# Fitting a minibinder to a Roadblock/LAMTOR2 domain

How do you cover a greasy patch when charged and polar groups crowd its edges? That is the problem posed by this site on a Roadblock/LAMTOR2 domain-containing protein from a Gammaproteobacteria bacterium. A binder has to shield leucine, isoleucine and methionine side chains while leaving their polar neighbors either a partner or access to water.

The target sequence is: MASRTEQINEVLQTLKSDMSDVVASVLVSVDGLVLASQLPPDISQENIGGVVATLLQLTQRAASELRQGAMEQVMIQSEEGFSFIVGASESTFLVVLSKKGSTLGLLMANAKNAARGIAEIM

The starting 68-residue minibinder is: SVAGEFRAILERYGGDPEKLYRALQELADRTPPSNDAEFIRNAKRFLERNPEKIPSVVRFLKLFLPDQ

Co-folded model of the target and the binder:
Amino acid sequence: MASRTEQINEVLQTLKSDMSDVVASVLVSVDGLVLASQLPPDISQENIGGVVATLLQLTQRAASELRQGAMEQVMIQSEEGFSFIVGASESTFLVVLSKKGSTLGLLMANAKNAARGIAEIM
Amino acid sequence: SVAGEFRAILERYGGDPEKLYRALQELADRTPPSNDAEFIRNAKRFLERNPEKIPSVVRFLKLFLPDQ
Repeated sequence: MASRTEQINEVLQTLKSDMSDVVASVLVSVDGLVLASQLPPDISQENIGGVVATLLQLTQRAASELRQGAMEQVMIQSEEGFSFIVGASESTFLVVLSKKGSTLGLLMANAKNAARGIAEIM
Repeated sequence: SVAGEFRAILERYGGDPEKLYRALQELADRTPPSNDAEFIRNAKRFLERNPEKIPSVVRFLKLFLPDQ
């Protein structure tokens, strides 16, 4: 039986193979620990975990201050693509990066499907 | 299993950072190249860089790792 880390890595591999626009994906805990990743060589796993954890803390604080309740997802639209972050389990988030020209709706749908698969493993 | 050994290390040494790091390194070294071995090394490195987060991360990992 494959371990949870192996099963999660398989979900990330399937996400990348199902959507060619996906450049990278990372499963991160609320503390910034990376549980699994599919990253190109020029992206540091350690930097991503910490940055994402800080962003999510600030984003949740903003949602609370604005009386919007619990944060569910974050989308960053940048010059070179989208970064989509969605809850995978109670204490983890799935981060998916797509390249320039990708379709946001398709990225979000595929990311949420992968996050649901991760939640079932966890 | 590797996951069970990882969990046991966290239960035994979660309150002693020096012993925790040493035990994680030893487990990683005897674990064949795999996603599990890489995860153990990543977890050790993360805890070394963030020792103030040891209590919360150990608590999380005990839930993430199955009891075997």

All structures and binding outcomes here are computed predictions, untested by experiment.

The starting binder meets the target with helices 3 and 4. Its Phe39, Phe46, Phe60, Leu61 and Phe64 cover a surface that includes target Ile8, Leu33, Leu35 and Met122, while its polar residues reach target Ser3, Thr5, Glu6, Asp31 and Glu46. Each variant is built from, and compared with, the best design so far, called the working design.

## A43V

With A43V, in helix 3, predicted binding is essentially unchanged. Binder Ala43 only grazes target Leu33, and the larger valine rests against it. The added nonpolar contact brings no clear benefit, so alanine stays.

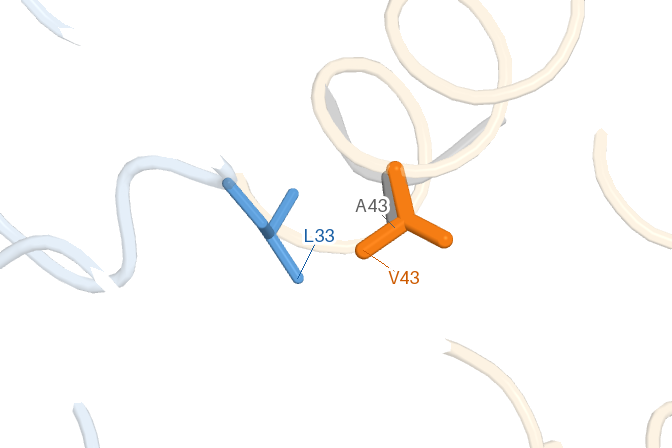
A43V beside target Leu33, with the old side chain in gray, the new one in orange and target residues in blue. Only one of the repeated predictions is pictured each time, with dashes for its possible hydrogen bonds; a bond that most other predictions lack is treated as absent in the text.

## F64H

The helix 4 swap F64H leaves predicted binding about the same. Binder Phe64 lies against target Arg4, Thr5, Ile8 and Met122. Histidine keeps the Met122 contact and the backbone hydrogen bond to Arg4 but sheds the rest, and binder Phe39 loses touch with target Thr5. A smaller, more polar ring appears sufficient here, though the working design keeps Phe64.

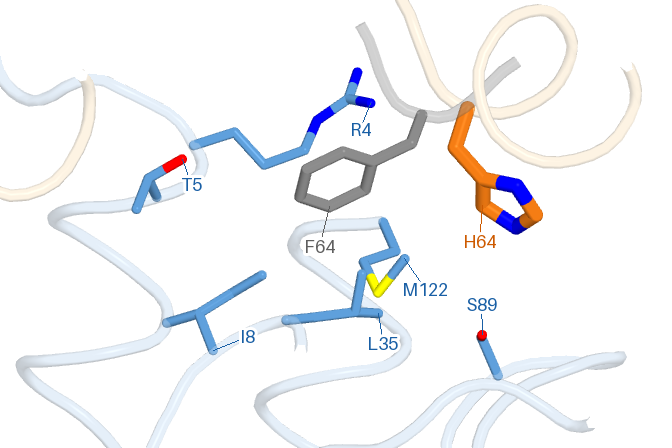
F64H among target Arg4, Thr5, Ile8, Leu35, Ser89 and Met122.

## L61P

L61P, also in helix 4, is predicted to weaken binding sharply. Binder Leu61 sits against target Leu33, and with proline the binder can no longer be placed reliably. Proline lacks the backbone NH that a helix uses for hydrogen bonding, so it probably distorts the helix as well as removing the leucine contact. The swap is dropped.

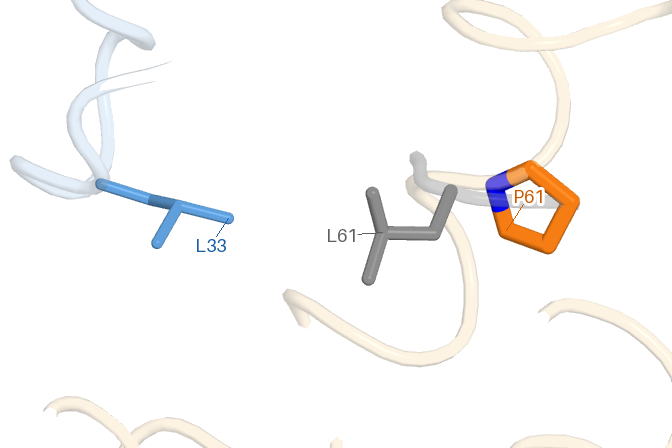
L61P next to target Leu33.

## F46K

Predicted binding is greatly reduced by F46K in helix 3. The binder's Phe46 ring covers target Gly32 and Leu33, whereas the lysine variant yields no trustworthy complex. Glycine leaves its backbone exposed to a flat ring, and a flexible, charged chain is likely a poor replacement. Phe46 stays.

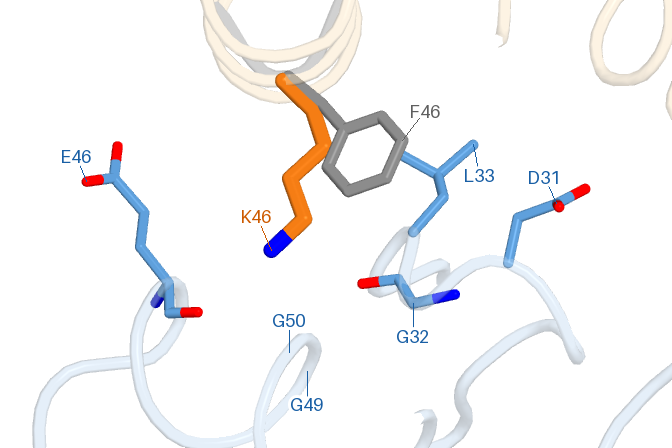
The F46K variant laid onto the earlier design's pose, with target Asp31, Gly32, Leu33 and Glu46 among the residues drawn.

## D36Q/K53F/F60L

Together, D36Q/K53F/F60L are predicted to weaken binding severely. In the working design, Asp36 on helix 3 hydrogen-bonds to target Ser3 and Thr5. On helix 4, Lys53 bonds to the backbone of target Asp31, and Phe60 nestles among target Ser29, Leu35, Ser91, Thr92 and Met122. The variant has no dependable binding arrangement, and this result alone cannot apportion the blame. None of the swaps is kept.

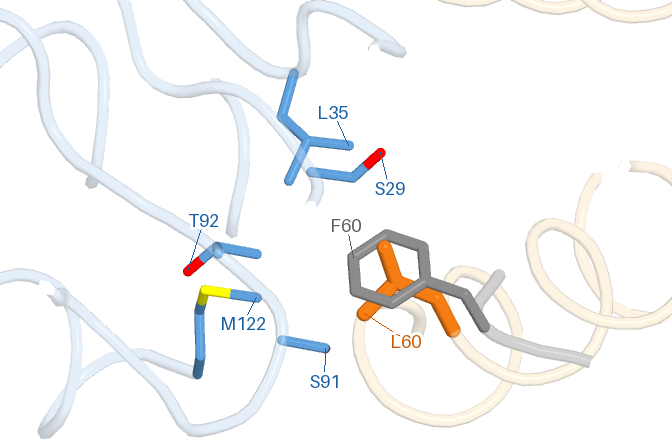
The F60L swap with target Ser29, Leu35, Ser91, Thr92 and Met122.

## N42T

N42T, in helix 3, is predicted to strengthen binding. Binder Asn42 makes only glancing contact with target Leu33 and Gln45, and threonine adds an equally light touch on Val34. Its methyl and hydroxyl groups may suit this partly greasy, partly polar edge, but such faint contacts do not really explain the gain. Thr42 joins the working design.

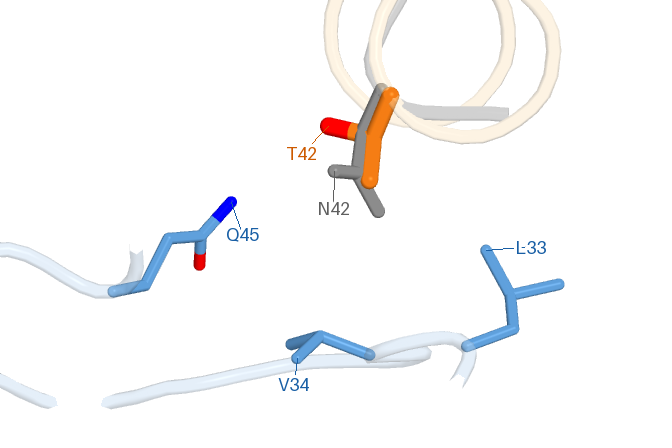
N42T near target Leu33, Val34 and Gln45.

## P66K

With P66K, in the loop after helix 4, predicted binding is greatly improved. Binder Pro66 hardly reaches target Arg4, but Lys66 hydrogen-bonds to it through its own backbone. Binder Gln68 also settles against Arg4 and bonds to that residue's backbone, although binder Asp36 loses its bond to target Thr5.

Since the lysine's new bond does not use its charge, the likely benefit is that removing proline frees the tail to lie along the target. The swap is carried forward.

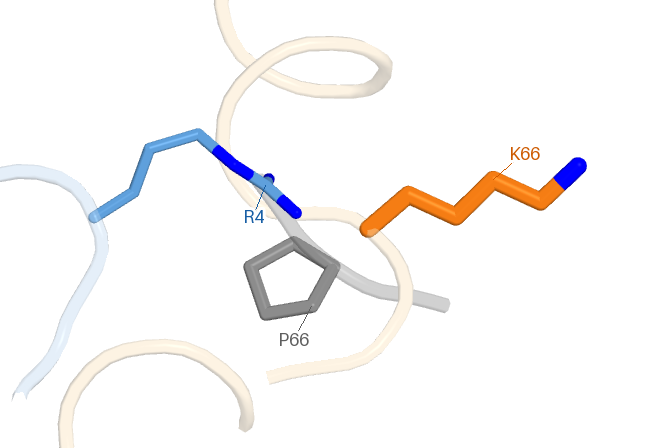
P66K beside target Arg4.

## N35E

N35E, in helix 3, makes no appreciable difference to predicted binding. Binder Asn35 touches target Glu6 and Asn9, with both side-chain and backbone hydrogen bonds to Glu6. Glutamate still touches these residues but loses the bonds, suggesting that they contribute little overall. The working design keeps Asn35.

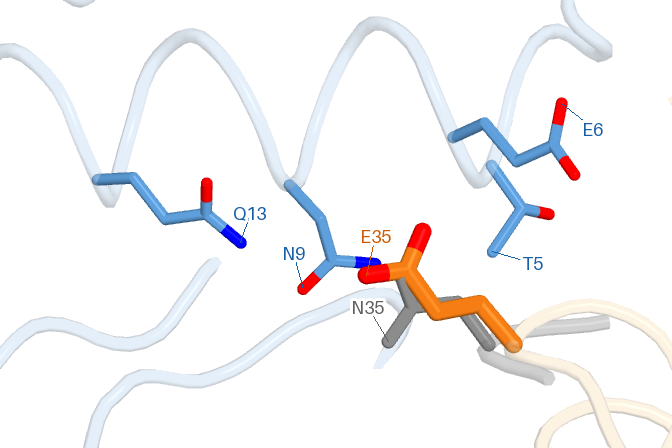
N35E with target Thr5, Glu6, Asn9 and Gln13.

## F60L

On its own, F60L is predicted to weaken binding substantially. Binder Phe60 spans target Ser29, Leu35, Ser91, Thr92 and Met122, while leucine reaches only Thr92. Elsewhere, binder Lys53 and Leu63 gain contacts with target Asp31 and Arg4, but binder Asn35 and Asp36 lose hydrogen bonds to target Glu6 and Ser3.

Being hydrophobic is apparently not enough: the broad ring seems to fill this spot and keep the binder seated. The swap may also account for part of the earlier D36Q/K53F/F60L result. Phe60 is retained.

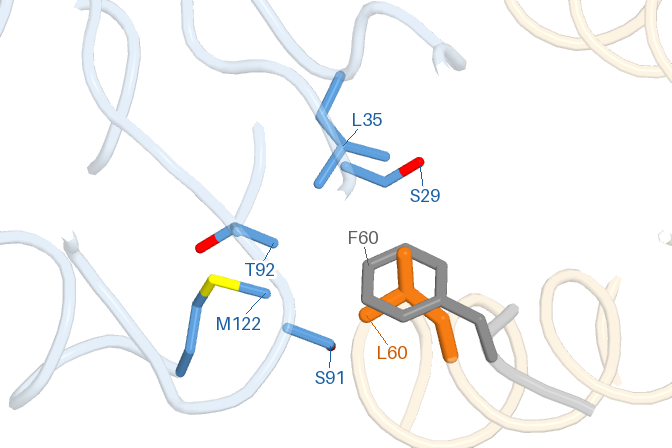
F60L among target Ser29, Leu35, Ser91, Thr92 and Met122.

## R49K

Predicted binding holds steady with R49K in helix 3. In the current working design, Arg49 only brushes target Glu46, whereas lysine forms a salt bridge with it. The attraction may be offset by the cost of drawing both charges away from water. Arg49 stays.

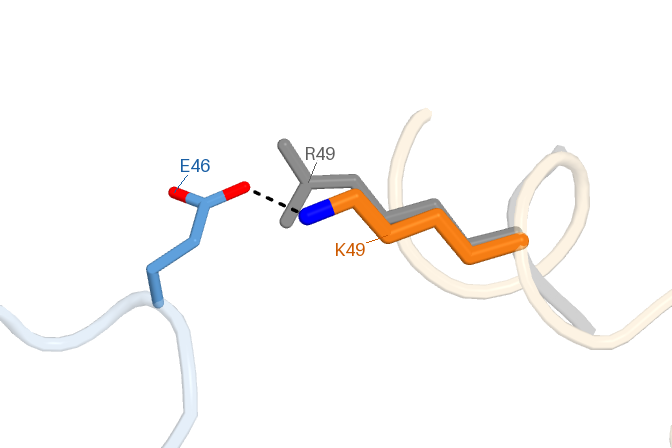
R49K beside target Glu46.

## N35H/F39L/K62L

The combination N35H/F39L/K62L improves predicted binding. Binder His35 lies against target Glu6 and Asn9 without asparagine's hydrogen bonds. Binder Leu39 keeps the phenylalanine's contacts with target Thr5 and Leu35 but gives up Leu33. Position 62, in helix 4, has no lasting target contact as either lysine or leucine.

Binder Asp36 also regains its hydrogen bond to target Thr5, perhaps because helix 3 sits more comfortably. No single swap can take the credit, and all three enter the working design.

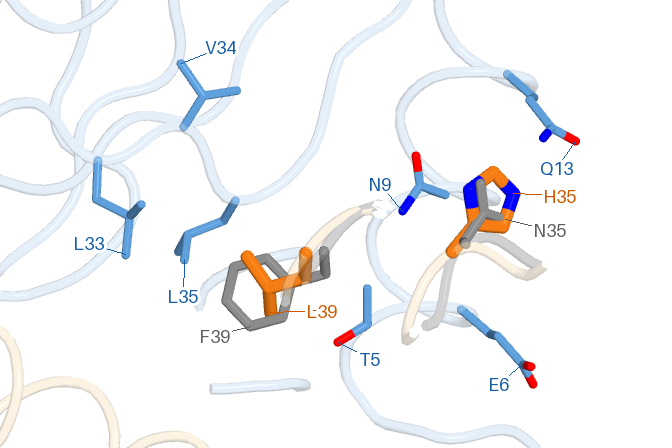
N35H and F39L with target Thr5, Glu6, Asn9, Gln13, Leu33, Val34 and Leu35.

## L39Q

L39Q is predicted to weaken binding. Binder Leu39 presents a nonpolar surface to target Thr5 and Leu35. Glutamine still touches Thr5 and adds hydrogen bonds to it and to the Leu35 backbone, while binder Asp36 loses its own bond to Thr5. The new bonds probably fail to repay the lost hydrophobic contact and the cost of stripping water from an amide. Leu39 remains.

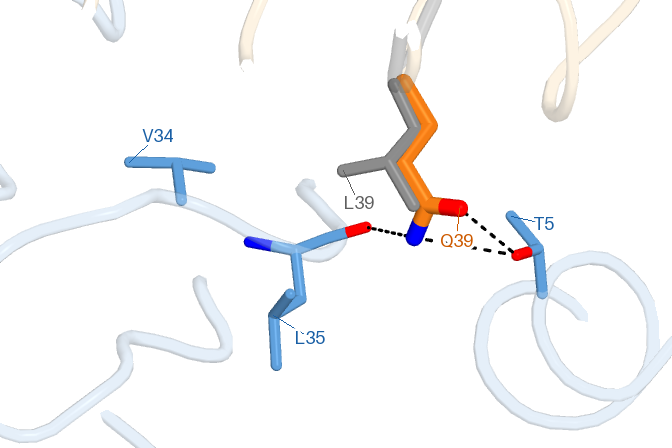
L39Q near target Thr5, Val34 and Leu35.

## D36E

After D36E, predicted binding is effectively unchanged. Binder Asp36 hydrogen-bonds to target Ser3 and Thr5, close to the negative charge of target Glu6. The longer glutamate keeps the Ser3 bond and leans against Thr5 and Glu6, while binder Leu39 loses contact with Thr5. With the like charges still close together, this looks like an even trade, and Asp36 is kept.

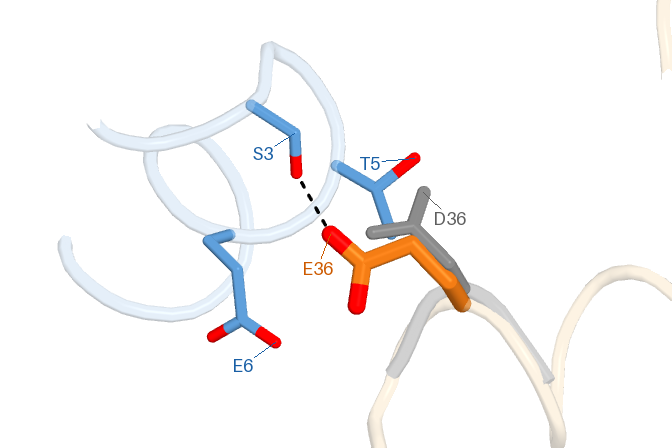
D36E with target Ser3, Thr5 and Glu6.

## L61F

Predicted binding falls steeply with L61F. Binder Leu61 touches target Leu33, and phenylalanine reaches Leu35 as well. However, binder Phe60 loses contact with target Ser29, and binder Gln68 loses its bond to the backbone of target Arg4. The larger ring may wedge its neighbors out of position, a cost apparently not offset by binder Asp36 moving away from target Glu6. The swap is discarded.

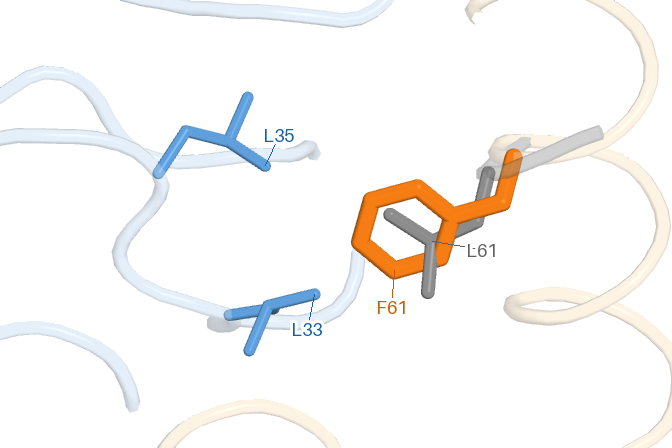
L61F beside target Leu33 and Leu35.

## T42R

T42R leaves predicted binding about where it is. By this point, binder Thr42 hydrogen-bonds to target Gln45. Arginine preserves that bond, lies along target Val34 and bonds to its backbone. Immobilizing such a long side chain may cancel what the extra contacts offer. Thr42 stays in the working design.

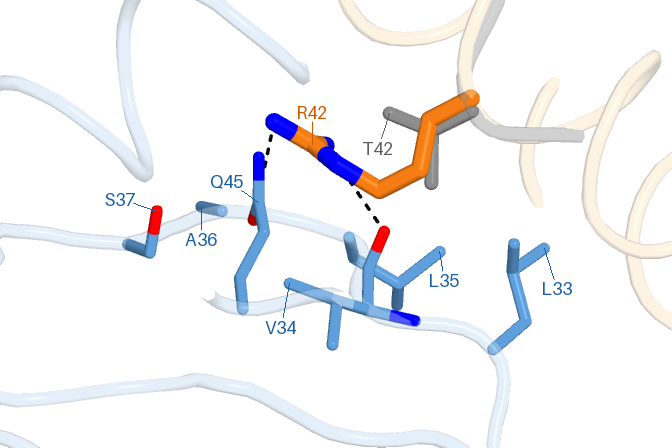
T42R with target Leu33, Val34, Leu35, Ala36, Ser37 and Gln45.

## E38I/F46N/R49Q

The helix 3 variant E38I/F46N/R49Q is predicted to weaken binding greatly. Binder Ile38 gains a contact with target Gln45, where Glu38 has no regular partner. Binder Asn46 exchanges the ring's coverage of target Gly32 and Leu33 for a hydrogen bond to the Asp31 backbone. Binder Gln49 loses the salt bridge that Arg49 now makes with target Glu46.

Losing the ring is a plausible cause, given F46K, but these swaps are not separated here. None is carried forward.

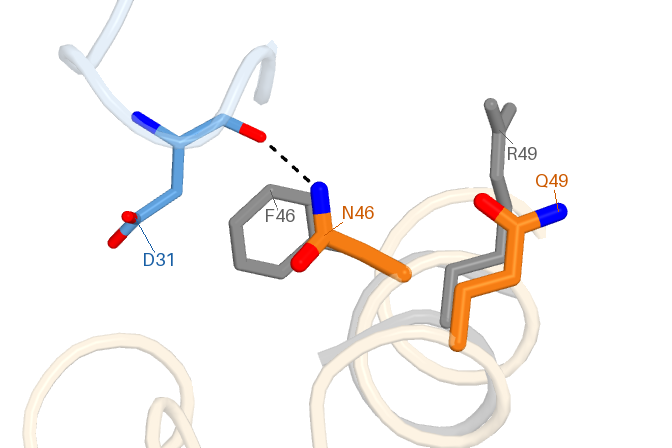
F46N and R49Q with target Asp31, the old binder laid onto the new pose.

## The final design: N35H/F39L/N42T/K62L/P66K

The best design overall is the one reached by adding N35H/F39L/K62L to N42T and P66K. Its predicted binding is greatly improved over the start, and its interface is modelled with confidence.

Its sequence is: SVAGEFRAILERYGGDPEKLYRALQELADRTPPSHDAELIRTAKRFLERNPEKIPSVVRFLLLFLKDQ

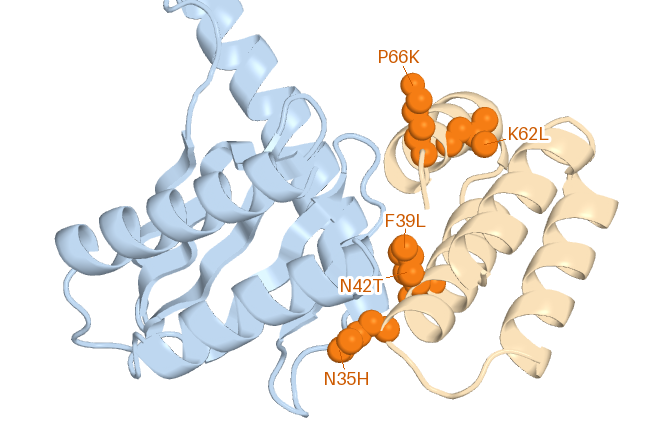
The whole final complex, with the target in pale blue, the binder in pale orange and the side chains that differ from the start as orange spheres.

## What this target wants from a binder

The predictions favor a closely fitted hydrophobic center. That means binder Phe60 among target Ser29, Leu35, Ser91, Thr92 and Met122, binder Phe46 over target Gly32 and Leu33, and binder Leu61 against target Leu33. At binder position 39, facing target Thr5 and Leu35, nonpolar leucine is preferred to glutamine. The predictions also favor a tail that can hydrogen-bond with target Arg4, as binder Lys66 and Gln68 do.

The rim appears more forgiving. Near target Gln45, binder position 42 does better with threonine than asparagine, and arginine serves about as well as threonine. Binder position 36 accepts either acidic residue, 49 takes arginine or lysine, 64 takes phenylalanine or histidine, and 35 accommodates several polar side chains.

The predictions argue against proline at binder positions 61 and 66, a bulky ring at 61, shrinking Phe60 to leucine, and replacing Phe46 with a charged or polar residue. An extra hydrogen bond or salt bridge does not by itself improve predicted binding here, so the fit of the hydrophobic center should come first.